Q: The target is a bacterial four-helix bundle protein: MSEDKIIENDIYLLSKEFALRIVNLYRYLTKEYGEYVLSKQLLRSGTSIGANVHEGKNAQSRPDFTTKMNIALKEATETEYWIDLLYEAKFINEQEYLSISNDCERLKAVLIKIVKATKGT

The starting binder is a nanobody: EVQLVESGGGLVQPGGSLTLSCAASGFTGGPLAMAWYRQAPGKKRELVAGIEMFGYTEYADSVKGRFTISRDNAKNSVYLQMNSLRAEDTAVYYCAASESVSSFWESSFTYWGQGTLVTVSS

Backbone model:
């Protein structure tokens, strides 16, 4: 089964899998450190990526679809900031940071390609 | 090269306890998901417990309340604390890991250890 390659090429599956990882990171931060402020920001932005991708699934027009993908990209960029901040603040170690940060970068790269491909229409 | 090395298996009496350990090496960013599977003679290999990088866990119904999975991401290690052991827990226990997904489906795990035998007997 090549589930990994399917997820890599399917923005809907990738964004949902990432959101689940963000939920798990949120639980970790609250449970291990009692951190409730930065972790809520991370949770909102990290899960909003997939929420906006999902809304794009039902877009009424190509410009509406592109708008939703742009919003998802903005949320991914914000999520990148929270992940970096949590790492610099020592809430996650380097191995954990590289794992989640690489996933976020992959989402950003896919969203950039989608927005670019649909914008010229 | 990725390697998973299990330890801690052995012979124990019913009601006893064991701790299994699995050390993972060769991962660049560490595994996303790790799990313990077991296979008793003549039976299908089954999930015992899984844990993802940030601490989310799942357990087989048959071990809930008796077994606890934990991990140390700095050491890329996963542990299974087994309490209140029963004869039906006798099996070869396998450590499994995935770099790519955080689910605990057997097909999600690309790396497997060689197994450690746990025997629960009077």
């Amino acid at each position: 089964m090549s589930e990994d390659k399917i997820i890599e090429n399917d923005i809907y599956l990738l964004s949902k899998e990432f959101a689940l990882r963000i939920v798990n990171l949120y639980r970790y931060l609250t449970k291990e450190y009692g951190e409730y402020v930065l972790s809520k920001q991370l949770l909102r932005s990290g899960t909003s990526i997939g929420a906006n991708v999902h809304e794009g699934k039902n877009a009424q027009s190509r410009p509406d679809f592109t708008t939703k993908m742009n919003i998802a990209l903005k949320e991914a960029t914000e999520t990148e900031y929270w992940i970096d901040l949590l790492y610099e603040a020592k809430f996650i170690n380097e191995q954990e940071y590289l794992s989640i940060s690489n996933d976020c970068e992959r989402l950003k790269a896919v969203l950039i390609k989608i927005v670019k491909a649909t914008k010229g229409t | 090269e990725v390697q998973l090395v299990e330890s801690g298996g052995g012979l124990v009496q019913p009601g006893g306890s064991l701790t299994l350990s699995c050390a993972a090496s060769g991962f660049t960013g560490g595994p996303l998901a790790m799990a313990w599977y077991r296979q008793a003679p003549g039976k299908k290999r089954e999930l015992v417990a899984g844990i993802e990088m940030f601490g989310y866990t799942e357990y087989a119904d048959s071990v809930k309340g008796r077994f606890t999975i934990s991990r140390d991401n700095a050491k890329n290690s996963v542990y299974l604390q087994m309490n209140s052991l029963r004869a039906e827990d006798t099996a070869v226990y396998y450590c499994a890991a995935s770099e790519s997904v955080s689910s605990f489906w057997e097909s999600s795990f690309t790396y497997w250890g060689q197994g450690t035998l746990v025997t629960v007997s009077s």

Where do they meet?

A: Every complex here is a computed model, and every binding outcome a prediction rather than a measurement. Numbering runs sequentially along each chain, without an antibody scheme.

The site is mostly helical and joins two stretches of the target, E17 to Y28 and I92 to N102. On the first, binder L32 in CDR1 meets target R21, binder E52 and Y56 in CDR2 meet target N24, and binder S102 in CDR3 reaches target E17. Binder M53 and the framework residue N73 contact the second stretch, while binder F54 spans both.

Q: Binder M53 rests against target E96 and S99. Does M53L give better predicted affinity than the starting design has?

A: No, poorer, so the start remains the current lead. The variant has no reliable modelled placement, but branched leucine may fit this surface less easily than flexible methionine.

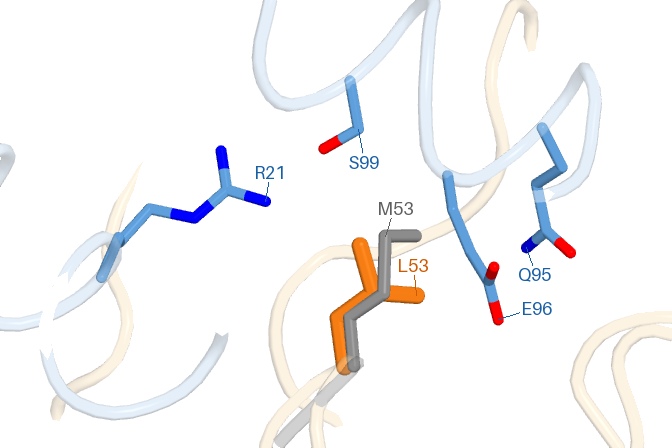
Binder M53L near target R21, Q95, E96 and S99, with the old side chain gray, the new one orange and target residues blue. Each close-up shows one of several predicted models, with close polar atoms joined by dashes; some don't hold up in repeat predictions, and the text doesn't count them.

Q: Binder L32 lies against target R21. True or false: the L32D variant and the current lead are predicted to bind about equally?

A: True, and the lead keeps L32. Aspartate still touches target R21, adding a salt bridge to it and a hydrogen bond to target S99. Binder E52 also pairs with R21, and the backbone of binder G30 bonds to target Q95. However, the new negative charge sits near target D103, and repulsion may cancel those gains.

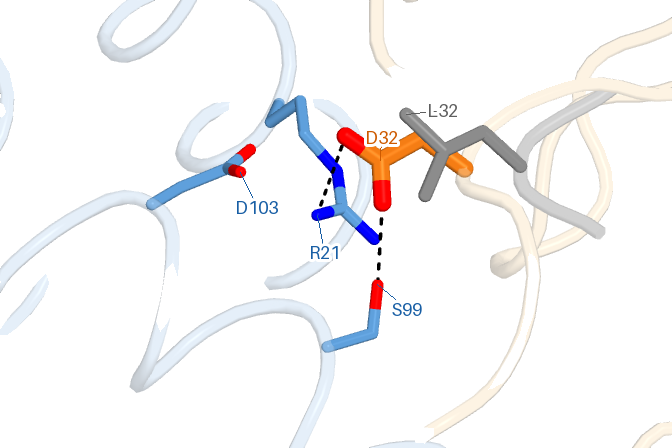
Binder L32D beside target R21, S99 and D103.

Q: Binder E52 touches target N24 and hydrogen-bonds to it. Is predicted binding lost with E52D?

A: Yes, it declines sharply, and no trustworthy pose emerges. Aspartate keeps the charge but is one carbon shorter, which suggests that reach matters here.

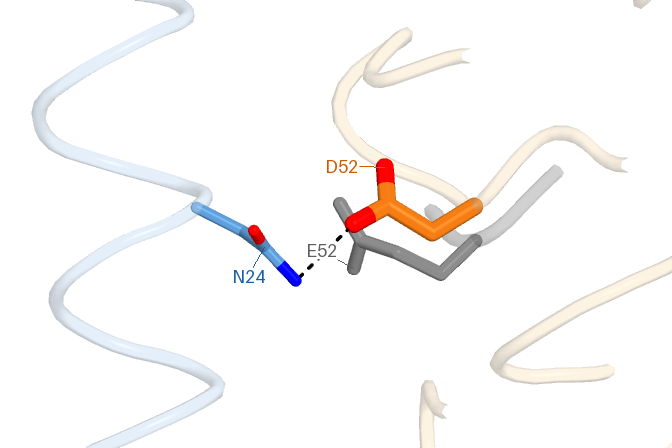
Binder E52D beside target N24.

Q: Binder F54 sits among target N24, L25, Y28, E96 and I100, while binder S102 hydrogen-bonds to target E17 through backbone and side chain. How do F54W and S102G together affect recognition?

A: Predicted recognition suffers, and the new contacts are uncertain. Tryptophan may be too bulky, and glycine removes a bonding hydroxyl, but this step cannot separate their effects.

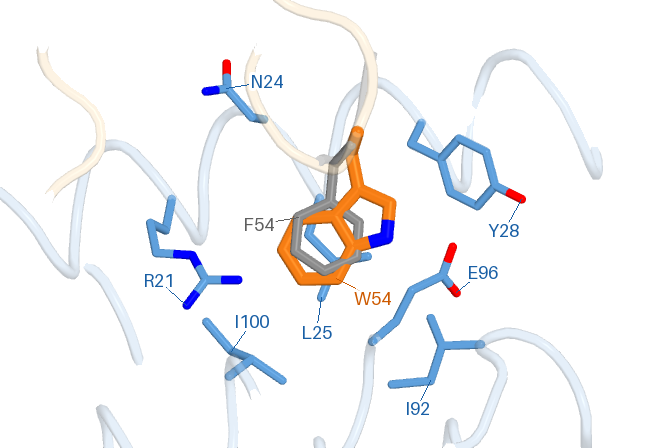
Binder F54W among target N24, L25, Y28, E96 and I100.

Q: Back at binder L32, against target R21, does L32V improve modelled affinity over the current lead?

A: Yes, and V32 is carried forward. Valine leans on R21 just as leucine does, so the contacts don't explain the gain. Possibly the smaller, stiffer side chain suits the loop's shape.

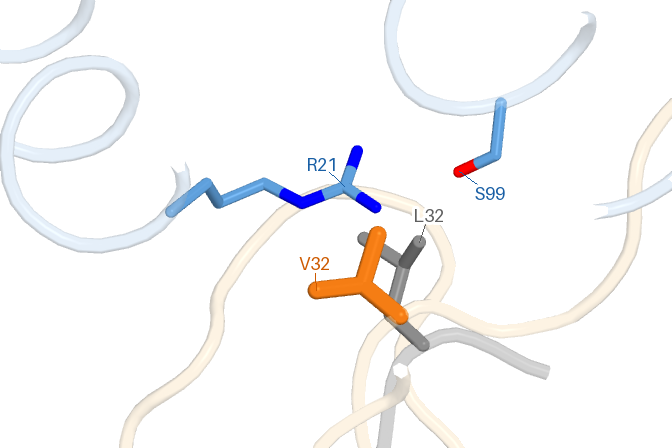
Binder L32V beside target R21 and S99.

Q: F54L puts leucine in place of the binder ring that spans target L25 and I100. Is it true that this variant and the current lead bind about equally?

A: No, it is predicted to bind far worse, with no dependable pose. Leucine is also hydrophobic, so the ring's size and flat shape probably matter.

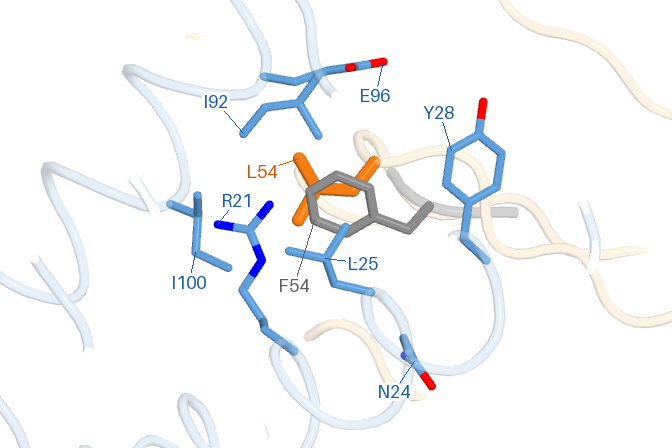
Binder F54L among target N24, L25, Y28, E96 and I100.

Q: E52H replaces the binder glutamate bonded to target N24. Does that cost binding?

A: Yes, expected binding falls steeply. The variant cannot be placed with confidence, but a mostly neutral ring is probably a poor substitute for a flexible acidic side chain.

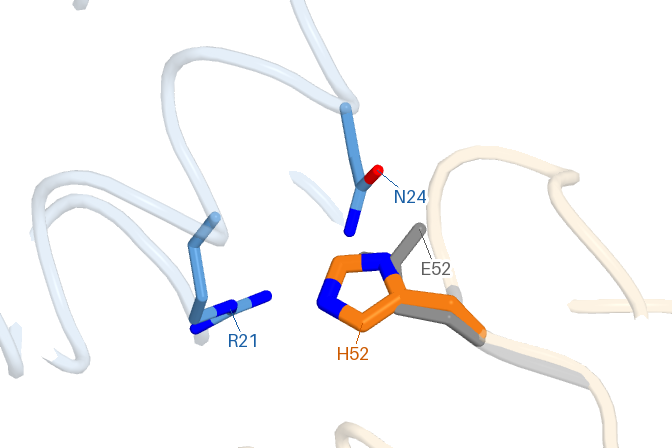
Binder E52H near target R21 and N24, with the variant laid onto the earlier design's pose.

Q: What does F54Q do to recognition, given the binder ring's contacts with target L25, Y28 and I100?

A: Modelled recognition suffers badly. The geometry is unresolved, though a polar amide would plausibly be a poor partner for these largely nonpolar side chains.

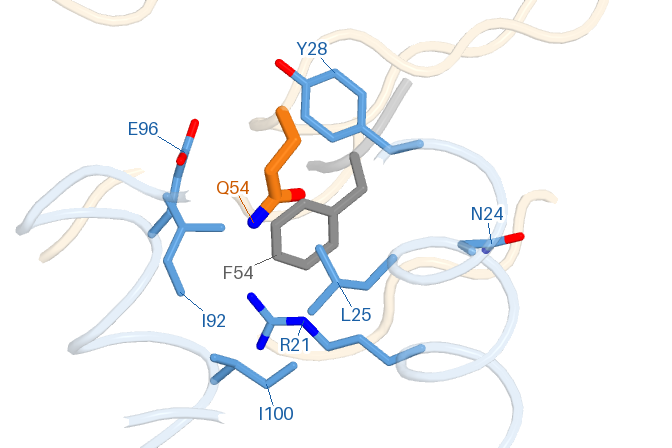
Binder F54Q among target N24, L25, Y28, E96 and I100.

Q: In that same patch around target L25 and I100, does the binder change F54V give better affinity than the current lead has?

A: No, predicted affinity is far poorer, again without a credible pose. Valine is probably too short to bridge the two target stretches, and the lead keeps F54.

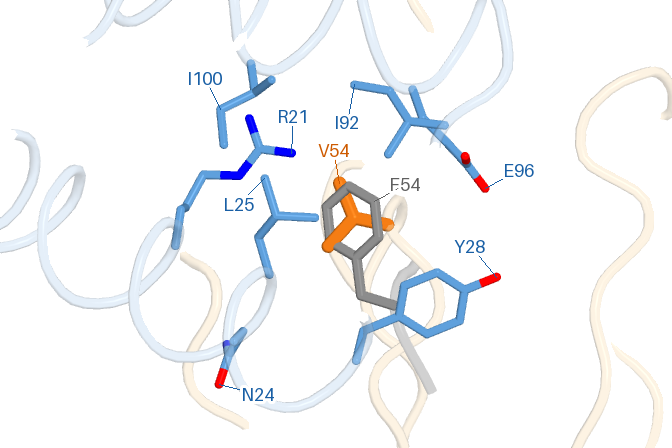
Binder F54V among target N24, L25, Y28, E96 and I100.

Q: Binder G29, in CDR1, only grazes target Q95, E96, L98 and S99. True or false: G29Y leaves binding about the same?

A: False; the variant is predicted to bind better and becomes the current lead. Tyrosine lies across target L98, S99 and N102, and its backbone hydrogen-bonds to target Q95. Binder N73 and N76 also gain bonds to Q95, and binder Y56 reaches target R27. Packing is lost between binder F54 and target Y28, and between binder N73 and target E96. The ring likely helps by covering helix surface that glycine leaves bare.

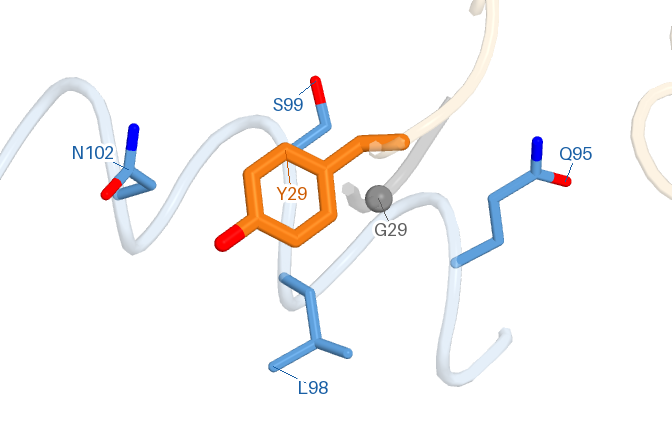
Binder G29Y beside target Q95, L98, S99 and N102.

Q: Binder Y56 now rests on target N24 and R27. Is binding lost with Y56T?

A: No, the prediction is a gain, and T56 joins the lead. Threonine gives up that packing and hydrogen-bonds to target N24. A short side chain seems to put its hydroxyl where the asparagine's amide can use it.

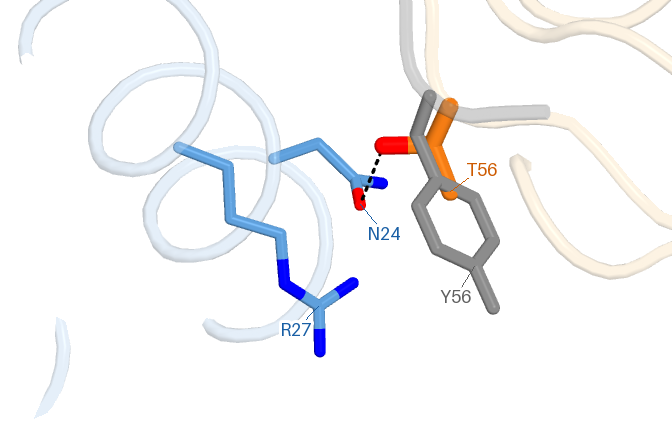
Binder Y56T beside target N24 and R27.

Q: In CDR3, binder V101 contacts target E17, while binder S103 has no lasting target contact. What is the effect of V101S plus S103V on recognition?

A: Computed recognition improves, and both changes are kept. S101 only brushes target E17, and V103 only brushes target L20, but binder S102 between them gains a hydrogen bond to target N24. The loop may settle more favorably, though neither change can be credited alone.

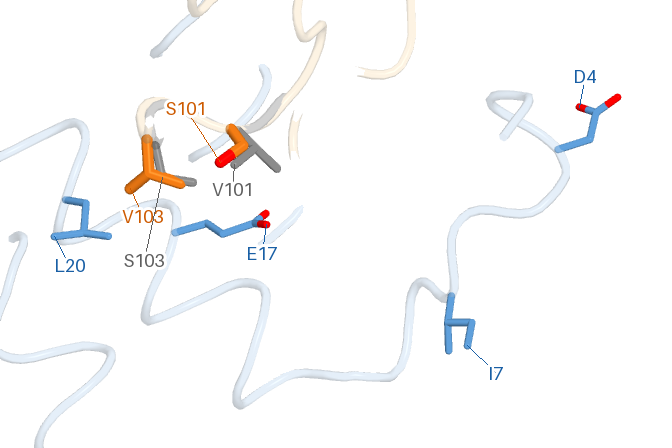
Binder V101S and S103V with target D4, I7, E17 and L20.

Q: Binder T56 hydrogen-bonds to target N24. Does T56V raise affinity above the current lead's?

A: No, predicted affinity is much poorer. Valine touches N24 but cannot bond through its side chain. Binder S102 also loses its bond to N24, although binder E52 regains one. Since valine and threonine are so alike in shape, the hydroxyl is the likely difference.

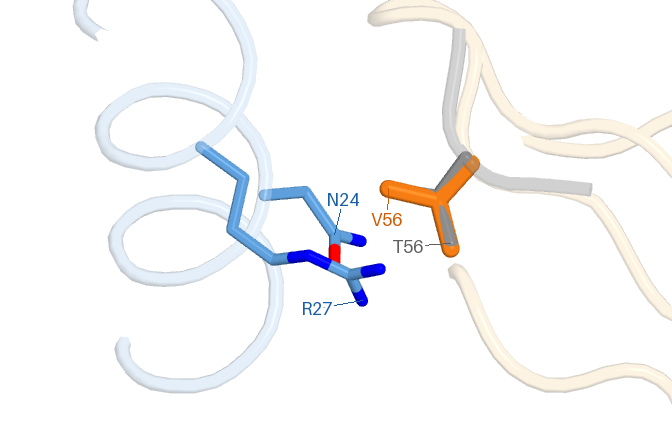
Binder T56V beside target N24 and R27.

Q: In the current lead, binder E52 simply rests against target N24. True or false: the E52Y variant binds about equally?

A: False; modelled binding is far worse. Tyrosine still touches target N24, but binder F54 loses its packing there and binder S102 its hydrogen bond. The large ring may disturb its neighbours, and the missing charge may also count.

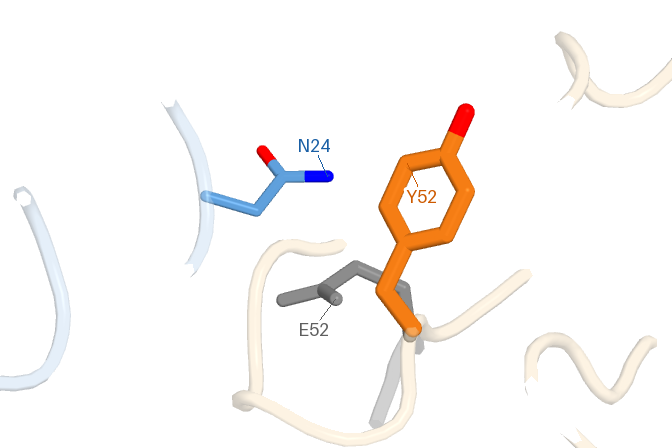
Binder E52Y beside target N24.

Q: Binder V103 makes only glancing contact with target L20. Does binding drop with V103F?

A: Yes, it is predicted to decline. Phenylalanine packs against target E17 and L20, yet the bond from binder S102 to target N24 disappears. The extra bulk perhaps pulls the loop out of a more useful position.

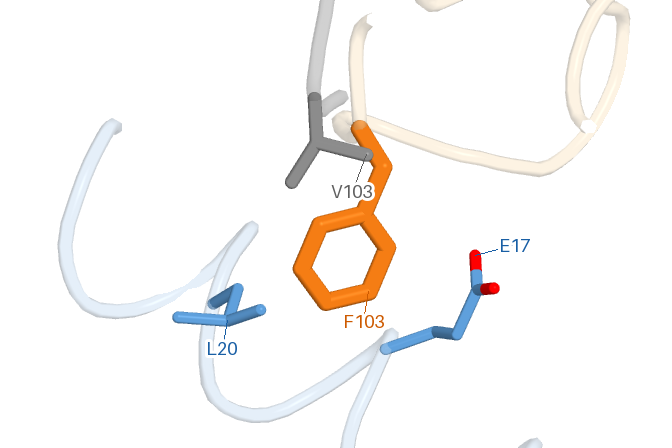
Binder V103F beside target E17 and L20.

Q: With binder E52 still against target N24, how does E52D affect recognition when made in the current lead?

A: Predicted recognition suffers greatly, as it does in the starting design. Aspartate holds no steady target contact and the binder shifts, losing the hydrogen bonds from its N73 to target E96 and its S102 to target N24. Glutamate's length again appears important.

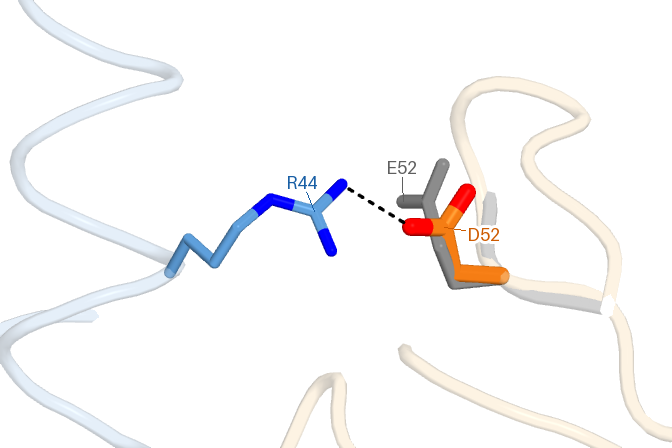
Binder E52D with target R44, the old binder laid onto the new pose.

Q: Which design ranks highest overall?

A: The one carrying G29Y, L32V, Y56T, V101S and S103V. It is predicted to bind far better than the start, with a confidently modelled interface: EVQLVESGGGLVQPGGSLTLSCAASGFTYGPVAMAWYRQAPGKKRELVAGIEMFGTTEYADSVKGRFTISRDNAKNSVYLQMNSLRAEDTAVYYCAASESSSVFWESSFTYWGQGTLVTVSS

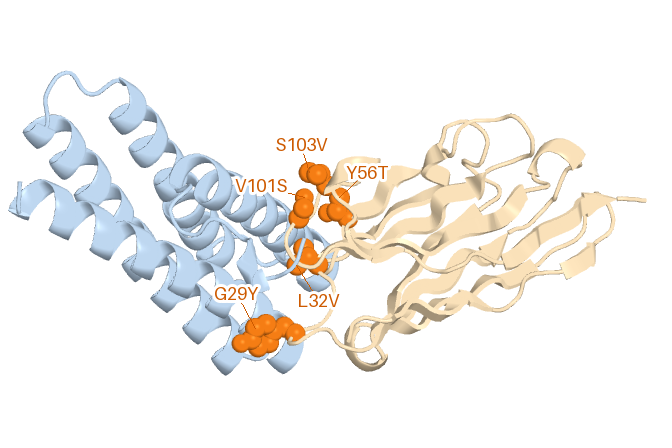
The whole final complex, with the target pale blue, the binder pale orange and side chains that differ from the start as orange spheres.

Q: What does this target want from a binder?

A: The predictions favor a CDR2 fitted closely around target N24 and the neighbouring nonpolar patch. That means phenylalanine at binder position 54, against target L25 and I100, and methionine at 53, against target E96 and S99. Target N24 is best served by glutamate at binder position 52 and the small hydroxyl side chains of binder T56 and S102.

In CDR1, they favor tyrosine at 29 over target L98, S99 and N102, and compact valine at 32 against target R21. The binder's framework contributes hydrogen bonds, from N73 to target Q95 and E96 and from N76 to Q95. In CDR3, S101 and V103 are favored as a pair.

On the binder, they argue against smaller or polar residues at 54, shorter or ring-bearing ones at 52, leucine at 53, removing the hydroxyl at 56 and a bulky ring at 103. Added contacts alone do not ensure better predicted binding, particularly if they bring a negative charge near target D103 or cost a hydrogen bond to target N24.